# Reading a nanobody interface through its mutants

The starting design is a nanobody modelled against helices and adjoining loops of an anti-sigma factor antagonist from Chrysiogenaceae. All structures and outcomes here come from computer prediction, with no laboratory measurement behind them.

Target: MNKTVKNGVLVYQLAGEIEAKAGKALSSQIKTDLGSVAPSALLNFQDVTYMNSAGLRELIDIVKYCNKSGHKLKISNLPEDIREMFEFTNLTRVFAIFDTESQALASY

Starting nanobody: QVQLQESGGGLVQAGGSLRLSCVASGRTLKKQNVVWFRQAPGKERKFVAAILDSLTLYAESVKGRFTISRDNAKNTVHLQMNSLKPEDTAVYYCHSWKSRRRLYYWGKGTQVTVSS

The predicted pose of the binder on its target:
Amino acid sequence: MNKTVKNGVLVYQLAGEIEAKAGKALSSQIKTDLGSVAPSALLNFQDVTYMNSAGLRELIDIVKYCNKSGHKLKISNLPEDIREMFEFTNLTRVFAIFDTESQALASY
Amino acid sequence: QVQLQESGGGLVQAGGSLRLSCVASGRTLKKQNVVWFRQAPGKERKFVAAILDSLTLYAESVKGRFTISRDNAKNTVHLQMNSLKPEDTAVYYCHSWKSRRRLYYWGKGTQVTVSS
Repeated sequence: MNKTVKNGVLVYQLAGEIEAKAGKALSSQIKTDLGSVAPSALLNFQDVTYMNSAGLRELIDIVKYCNKSGHKLKISNLPEDIREMFEFTNLTRVFAIFDTESQALASY
Repeated sequence: QVQLQESGGGLVQAGGSLRLSCVASGRTLKKQNVVWFRQAPGKERKFVAAILDSLTLYAESVKGRFTISRDNAKNTVHLQMNSLKPEDTAVYYCHSWKSRRRLYYWGKGTQVTVSS
């Protein structure tokens, strides 16, 4: 997973399948980085091919962590099937979701 | 073709309980994502609860009162509804989907009426 800083935001370029192992690795990395590297994070899903419920559970835990610690977490570029998962489960009201990385960065 | 069938609705006094069931004919709900929505007359359809494998999610208005669960042996998803209030009155629909295969199924709904 590639990380870059853009406009003071730590941007994570996610790829492949997001399941329990990948979700836990992401959660651990974000908690470390947001404590020391940047106040805000953006998850770019452009190259994500699949996410299951275990991956989703980890994302929910990450957003709860960010809300409690005063950090902002946003999501961009959701593939259609993953966006549907968020919509059917009403998680679009929980996550700040943007169509593109540029739109998400502009919203900080 | 796969059809979802909701059951367990009815008339109940405020404070009472109902247990809704969602069953698929001709195909298993195992590993399917299942969500309950409800729609009161003249209102938009609203999210109630979801189960994705073992992950459960609830609308804030029902948290602590409703429990969604899966019974794989009976190929059934349940919505246990406790401490019912008149504002819970609605038609309740289950919906299932399997993201990778883009399979989407809806039930016809079951009426829940809560009187004071």

Residues are numbered sequentially along each chain, not by an antibody scheme.

The binder's CDR2 leucines, Leu52, Leu55 and Leu57, cover target Ser53, Leu56, Arg57, Met85, Thr89 and Leu91, while framework Phe47 meets target Thr89 and Asn90. In CDR3, His95, Trp97 and Tyr104 gather around target Phe88, and Arg102 forms a salt bridge with target Glu80.

Each mutant is compared with the parent sequence, the best design up to that point.

## Mutant 1

What does S99N/R100G/Y104H do in CDR3?

Result: Predicted affinity is higher, and this becomes the parent sequence. Binder Asn99 takes over the contact with target Tyr50 from Arg100, while Gly100 only grazes target Asp81. His104 loses the tyrosine's hydrogen bond to target Glu84 but stays against Phe88, which binder Phe37 and Trp106 now reach too. Fuller burial of that ring may explain the gain, though no mutation can be credited alone.

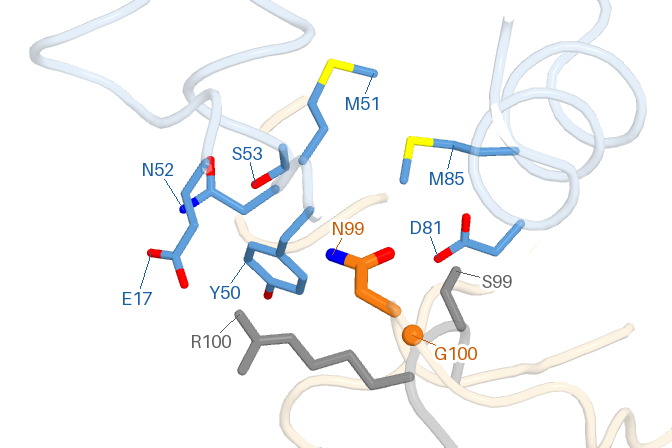
S99N and R100G near target Tyr50, Met51 and Asp81, with old side chains gray, new ones orange and target residues blue. Dashes in these pictures mark polar contacts in a single prediction; the text follows the consensus of the predictions, so the two can differ.

## Mutant 2

How does S54R/H95E/R102S fare?

Result: Computed binding goes down sharply, and the model cannot place the binder reliably. Binder Glu95 would put a charge against target Phe88, Ser102 cannot form the salt bridge to target Glu80, and Arg54 could repel target Arg57. Any of these might contribute.

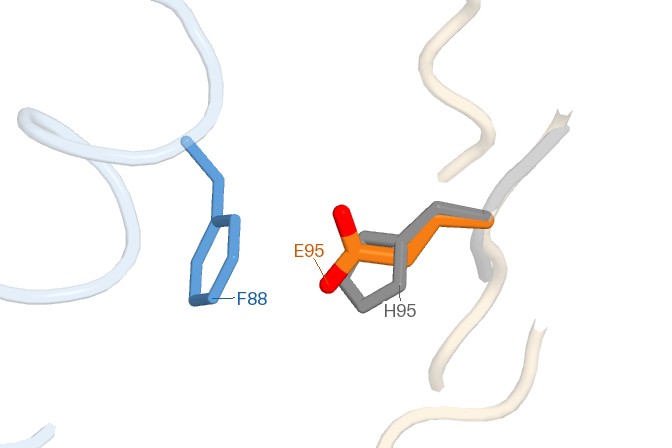
H95E beside target Phe88, overlaid on the parent's pose.

## Mutant 3

What follows from L52V/L55N/R102T?

Result: This is a much poorer predicted binder, with no dependable pose. In the parent, binder Leu52 lies against target Met85 and Thr89, and Leu55 against Leu56 and Arg57. Shorter valine and polar asparagine probably cover these surfaces less well, while threonine removes the charge at binder position 102.

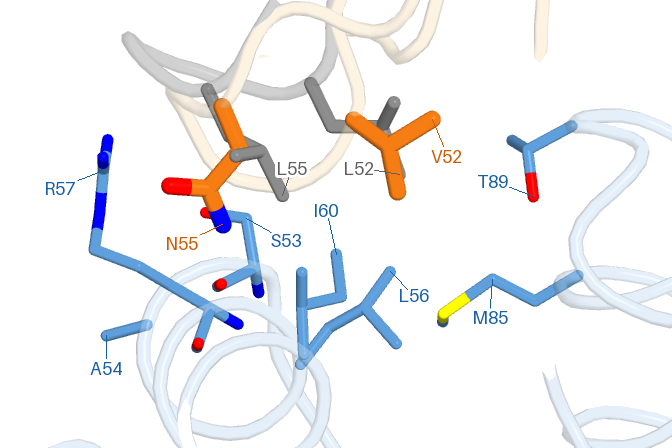
L52V and L55N near target Leu56, Arg57, Met85 and Thr89, overlaid on the parent's pose.

## Mutant 4

How does CDR2 respond to A50S/L52I/L57K?

Result: Predicted binding is far weaker, and the placement is uncertain. Binder Lys57 would bring a charge to where leucine meets target Thr89 and Leu91, a plausible penalty. Ile52 branches closer to the backbone than leucine and may fit differently. The replaced Ala50 only brushes target Thr89.

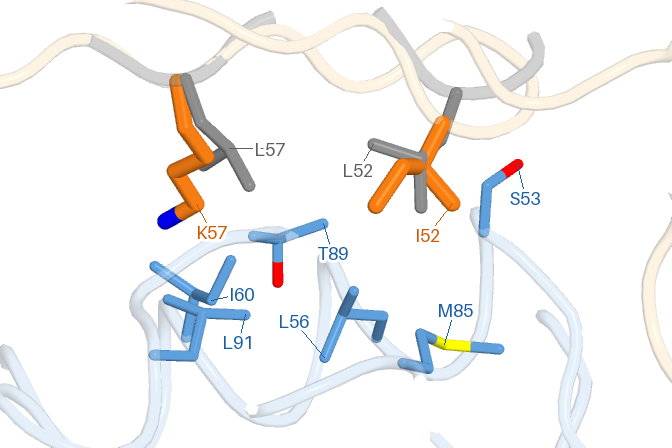
L52I and L57K near target Met85, Thr89 and Leu91, overlaid on the parent's pose.

## Mutant 5

What is the effect of L55N/W97V?

Result: The pair is predicted to be very harmful, leaving no trustworthy pose. Binder Trp97 offers target Phe88 a broad aromatic face that valine cannot match, and Asn55 takes nonpolar surface away from target Leu56. Both ends of the interface probably suffer.

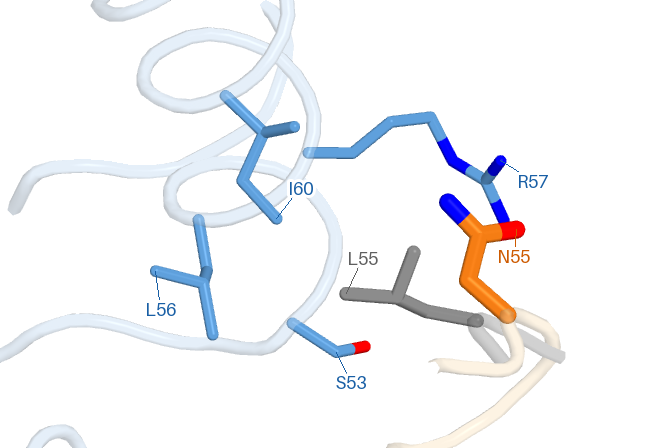
L55N near target Leu56 and Arg57, overlaid on the parent's pose.

## Mutant 6

Where does D53Q/L57A/R102K lead?

Result: Predicted affinity is much lower, and no convincing complex emerges. Binder Ala57 is probably too short to fill the space by target Thr89 and Leu91. Lys102 keeps the positive charge but lacks arginine's forked hydrogen-bonding group. The replaced Asp53 has only slight contact with target Ser53.

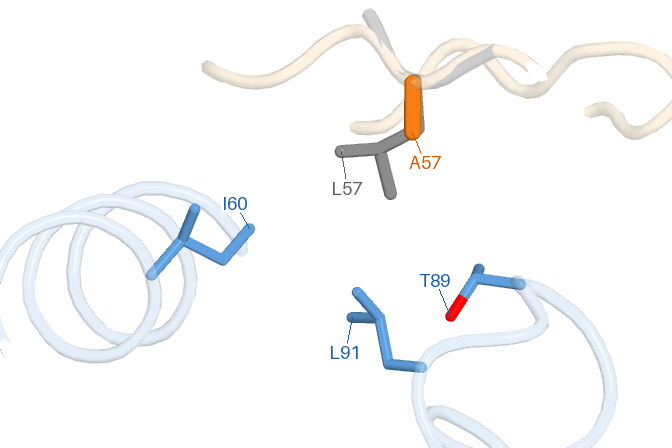
L57A near target Thr89 and Leu91, overlaid on the parent's pose.

## Mutant 7

What happens with L52F/L55V/L57K?

Result: Computed binding drops steeply, with the binder's position left unresolved. The CDR2 leucines become bulkier, shorter and charged, respectively. Their fit across target Leu56, Met85, Thr89 and Leu91 may depend on shape as well as hydrophobicity.

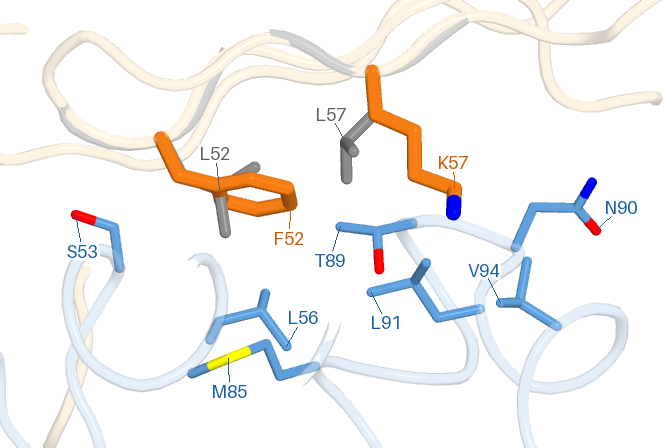
L52F and L57K near target Met85, Thr89 and Leu91, overlaid on the parent's pose.

## Mutant 8

How does L52F/L55R/R102W compare?

Result: Predicted binding is much weaker, without a credible pose. Binder Arg55 would sit near the like-charged target Arg57, Phe52 may crowd target Met85 and Thr89, and Trp102 has no charge to offer target Glu80.

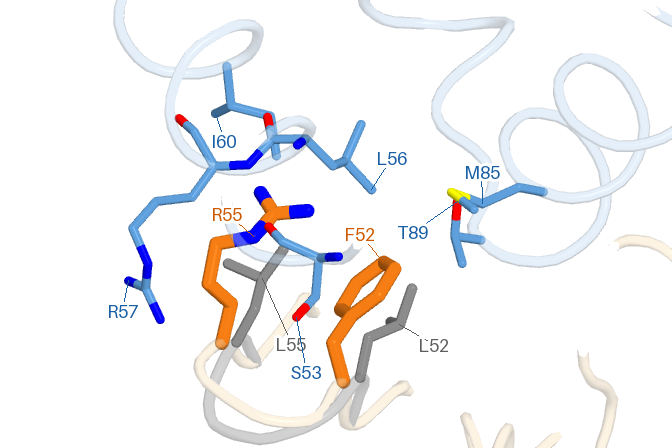
L52F and L55R near target Arg57, Met85 and Thr89, overlaid on the parent's pose.

## Mutant 9

What does L55D/R102K bring?

Result: The mutant is a far poorer predicted binder, and its pose is unreliable. Binder Asp55 could in principle pair with target Arg57, but it gives up leucine's nonpolar contact with Leu56. That loss may matter more, although lysine at binder position 102 could also be responsible.

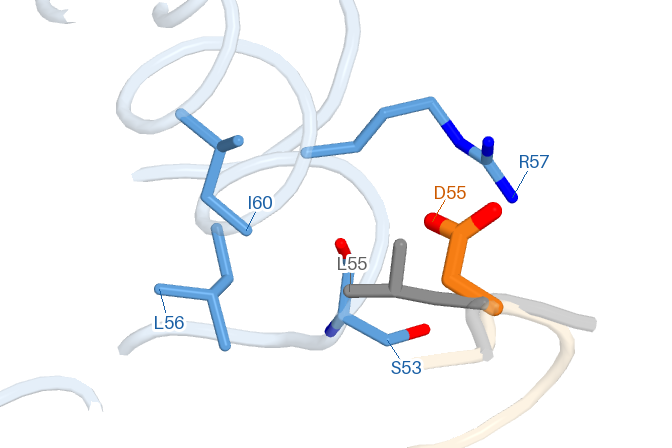
L55D near target Leu56 and Arg57, overlaid on the parent's pose.

## Mutant 10

What comes of S54H/N99P?

Result: Predicted affinity is lower. Binder His54 skims target Arg57 just as serine does, while Pro99 loses asparagine's contact with target Tyr50. Proline also restricts the backbone, so it is the likelier cause, possibly by reshaping CDR3.

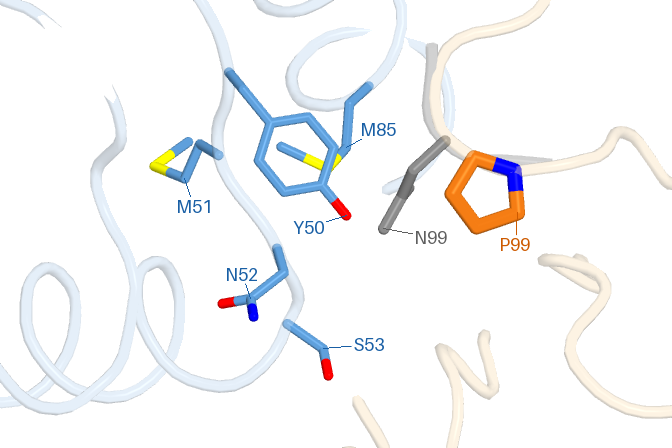
N99P near target Tyr50, Met51 and Asn52.

## Mutant 11

How does the design respond to S54T/R102L/H104N?

Result: Computed binding goes down a long way, and the model finds no secure placement. Binder Leu102 cannot pair with target Glu80, and Asn104 removes a ring from beside target Phe88. These look costlier than the threonine at binder position 54, where serine hardly meets the target.

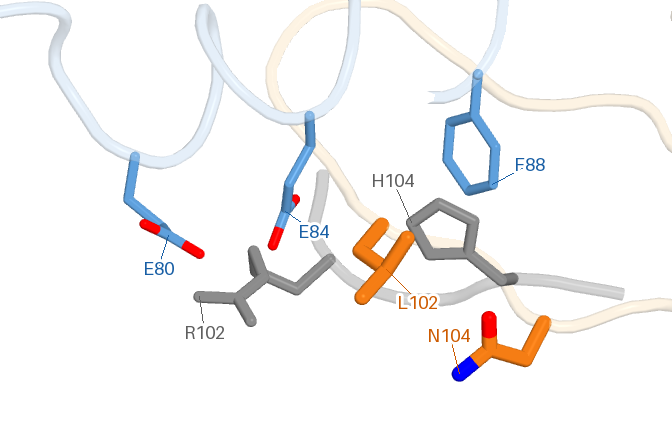
R102L and H104N near target Glu80, Glu84 and Phe88.

## Mutant 12

What changes with N33Y/S54D?

Result: Predicted binding is stronger, and both mutations are carried forward. In CDR1, Asn33 has no lasting target contact, whereas Tyr33 reaches target Met85 and hydrogen-bonds to the backbone of Ser53. Binder Asp53 and Leu55 also engage that serine, while Asn99 loses its packing against target Tyr50 and Trp106 leaves Phe88. Binder Asp54 only brushes target Arg57, but their opposite charges may help.

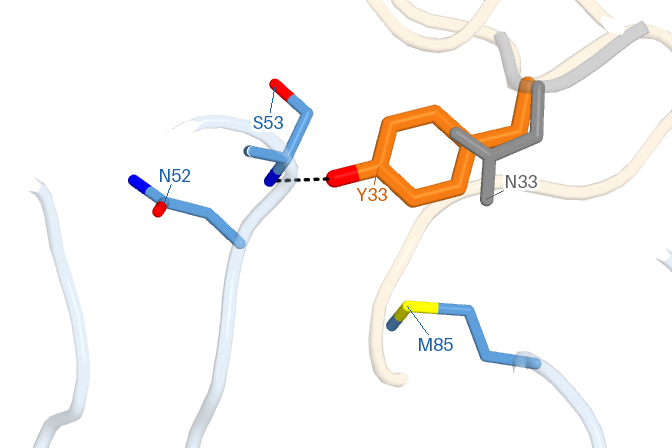
N33Y near target Asn52, Ser53 and Met85.

## Mutant 13

What does Y33W/A50I/H95V do?

Result: The combination is predicted to be strongly harmful, and the pose is in doubt. Binder Trp33 lacks the hydroxyl that can bond to target Ser53, Ile50 adds bulk near target Thr89, and Val95 removes a ring beside target Phe88. Their separate effects are unknown.

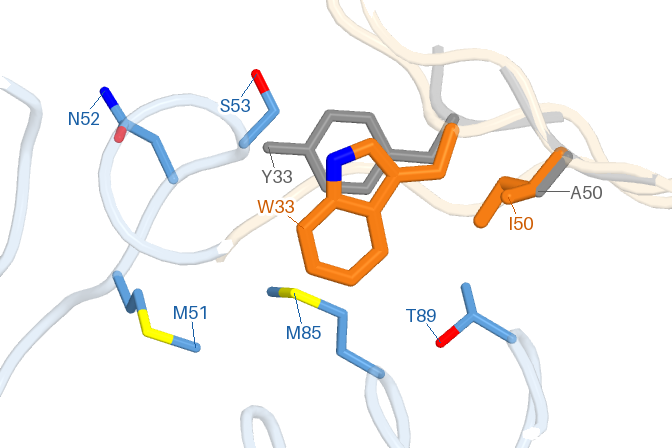
Y33W and A50I near target Ser53, Met85 and Thr89, overlaid on the parent's pose.

## Mutant 14

How does L52G/D54Q/L57F perform?

Result: Predicted affinity is far lower, with no well-supported pose. Binder Gly52 has no side chain to lay against target Thr89, and Gln54 drops the negative charge near target Arg57. Phe57 stays hydrophobic but may be too bulky beside target Thr89 and Leu91.

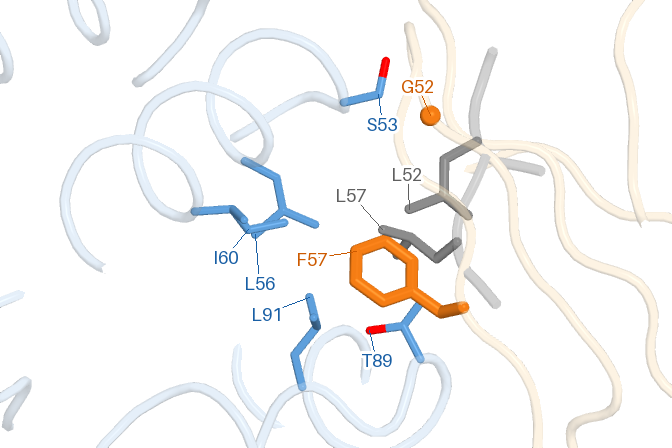
L57F and L52G near target Ser53, Thr89 and Leu91.

## Mutant 15

What is the outcome of L52Y/D53E/H95L?

Result: Computed binding falls heavily, and the binder sits differently. Its Tyr52 merely grazes target Ser53, without leucine's contact with Thr89, and both Glu53 and Tyr33 lose the hydrogen bonds to that serine. Binder Asn99 rests against target Tyr50 but no longer hydrogen-bonds to it. Leu95 still meets target Phe88, which suggests the trouble lies in the larger CDR2 side chains.

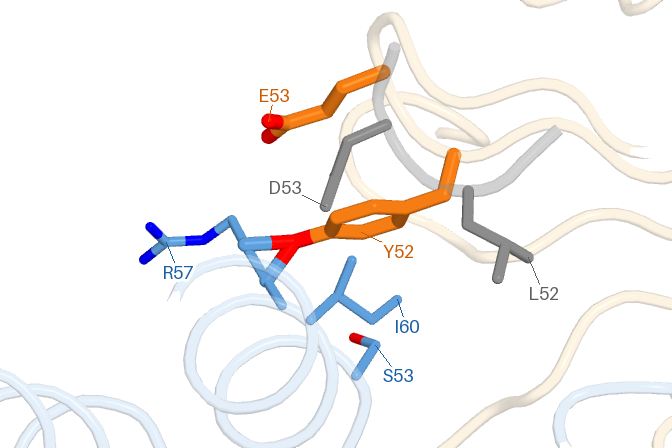
L52Y and D53E near target Ser53, Arg57 and Ile60, with the parent overlaid on the mutant's pose.

## Mutant 16

What follows from A50R/H95W/G100N?

Result: Predicted binding is weaker, despite many new contacts. Binder Asn100 hydrogen-bonds to target Asp81 and the backbone of Thr49 and Met51, Trp95 spans target Phe88 and Thr89, and Arg50 lightly touches target Ile60, Leu91 and Val94. However, the binder moves: Tyr33 turns to target Leu56 and Thr89, and Leu52 loses target Ser53 and Thr89. The new contacts apparently do not repay the disturbed fit.

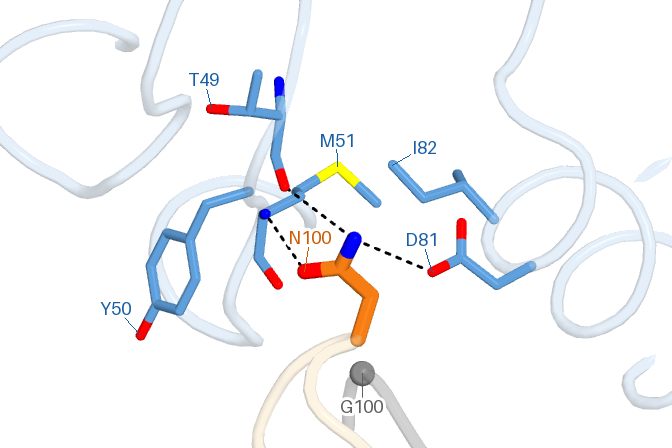
G100N near target Thr49, Tyr50, Met51, Asp81 and Ile82.

## Mutant 17

What effect does K31E/Q32L/R101S have?

Result: This is a better predicted binder and becomes the parent sequence. None of these CDR1 and CDR3 positions holds a lasting target contact before or after, so contacts do not explain the gain. Reduced positive charge or altered loop preferences might contribute.

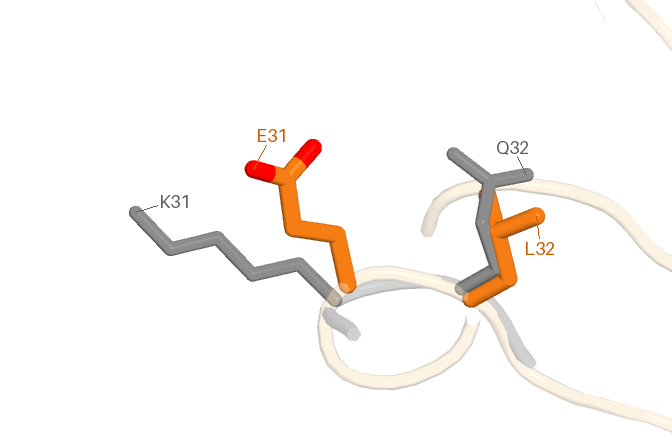
K31E and Q32L, with no target residue close enough to be drawn.

## Mutant 18

How does Y33N/V34I fare in CDR1?

Result: Computed binding is about the same, and the parent sequence is kept. Binder Asn33 gives up tyrosine's contacts with target Ser53 and Met85, and Ile34, like valine, stays off the target. Binder Asp53 also releases target Ser53, while Asn99 trades a hydrogen bond to target Met51 for contact with Tyr50. Tyr33 therefore seems dispensable here, so it cannot be assumed to explain mutant 12's gain.

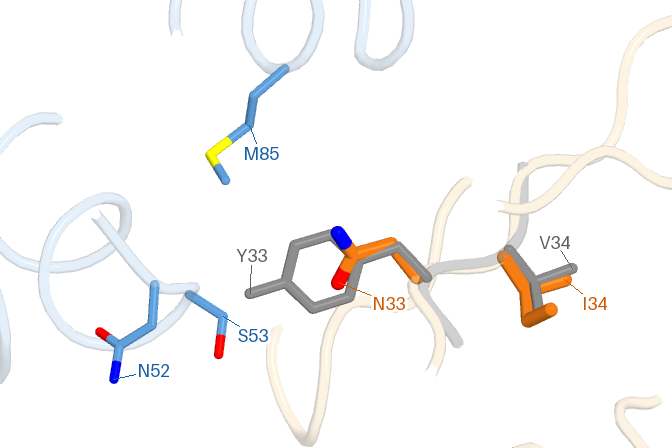
Y33N and V34I near target Asn52, Ser53 and Met85.

## Mutant 19

What happens with Y33D/R102M?

Result: Predicted affinity is much lower. Neither new binder residue keeps a stable contact: Asp33 loses target Ser53 and Met85, and Met102 loses the salt bridge, which in this parent goes to target Glu84. Since mutant 18 tolerates losing the tyrosine, the missing arginine is the stronger suspect, though aspartate's charge could also hurt.

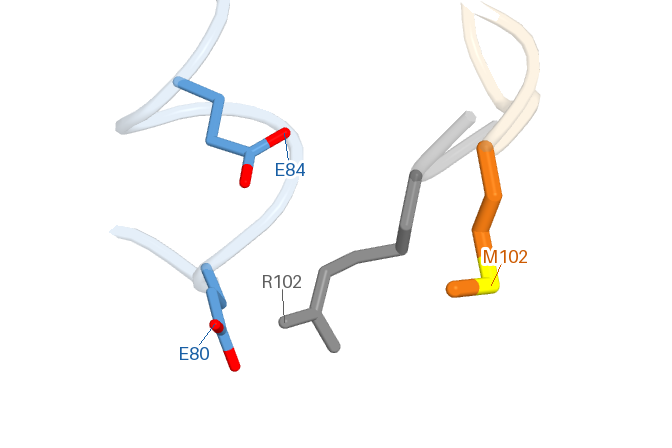
R102M near target Glu80 and Glu84.

## The final design

The best design overall is mutant 17, which carries K31E/Q32L/N33Y/S54D/S99N/R100G/R101S/Y104H. Its predicted binding is far stronger than the starting design's, and its interface is modelled with confidence.

Final nanobody: QVQLQESGGGLVQAGGSLRLSCVASGRTLKELYVVWFRQAPGKERKFVAAILDDLTLYAESVKGRFTISRDNAKNTVHLQMNSLKPEDTAVYYCHSWKNGSRLHYWGKGTQVTVSS

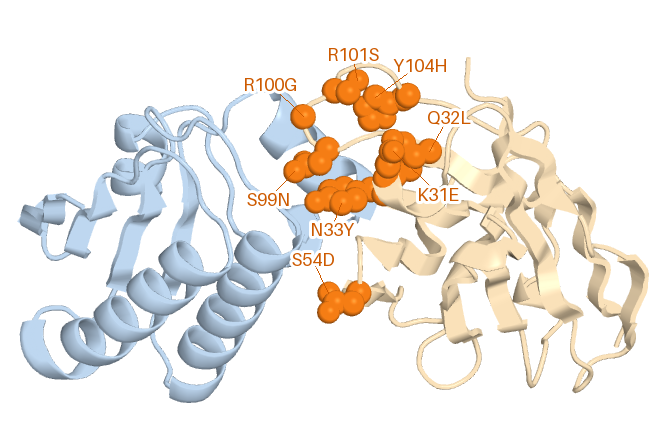
The whole final complex, with the target pale blue, the binder pale orange and side chains that differ from the start as orange spheres.

## What this target wants from a binder

The predictions favor a ring-rich pocket around target Phe88, formed by binder Phe37, His95, Trp97 and His104. Beside it, they favor leucines at binder positions 52, 55 and 57, covering target Leu56, Arg57, Thr89 and Leu91, with binder Phe47 against target Thr89 and Asn90.

Around these contacts, the favored design matches charges: binder Arg102 pairs with target Glu84 (Glu80 in earlier models), and binder Asp54 forms a salt bridge with target Arg57. Hydrogen bonds join binder Asp53 and Tyr33 to target Ser53, Asn99 to the Met51 backbone, and His104 to Glu84, though the Ser53 bonds appear optional.

The predictions argue against changing the size or polarity of the CDR2 leucines, replacing Arg102 even with lysine, removing rings around target Phe88, or putting proline at binder position 99. Because every mutant combines mutations, these are patterns and not proof about single residues. Overall, the predictions favor preserving the central fit and varying the positions around it.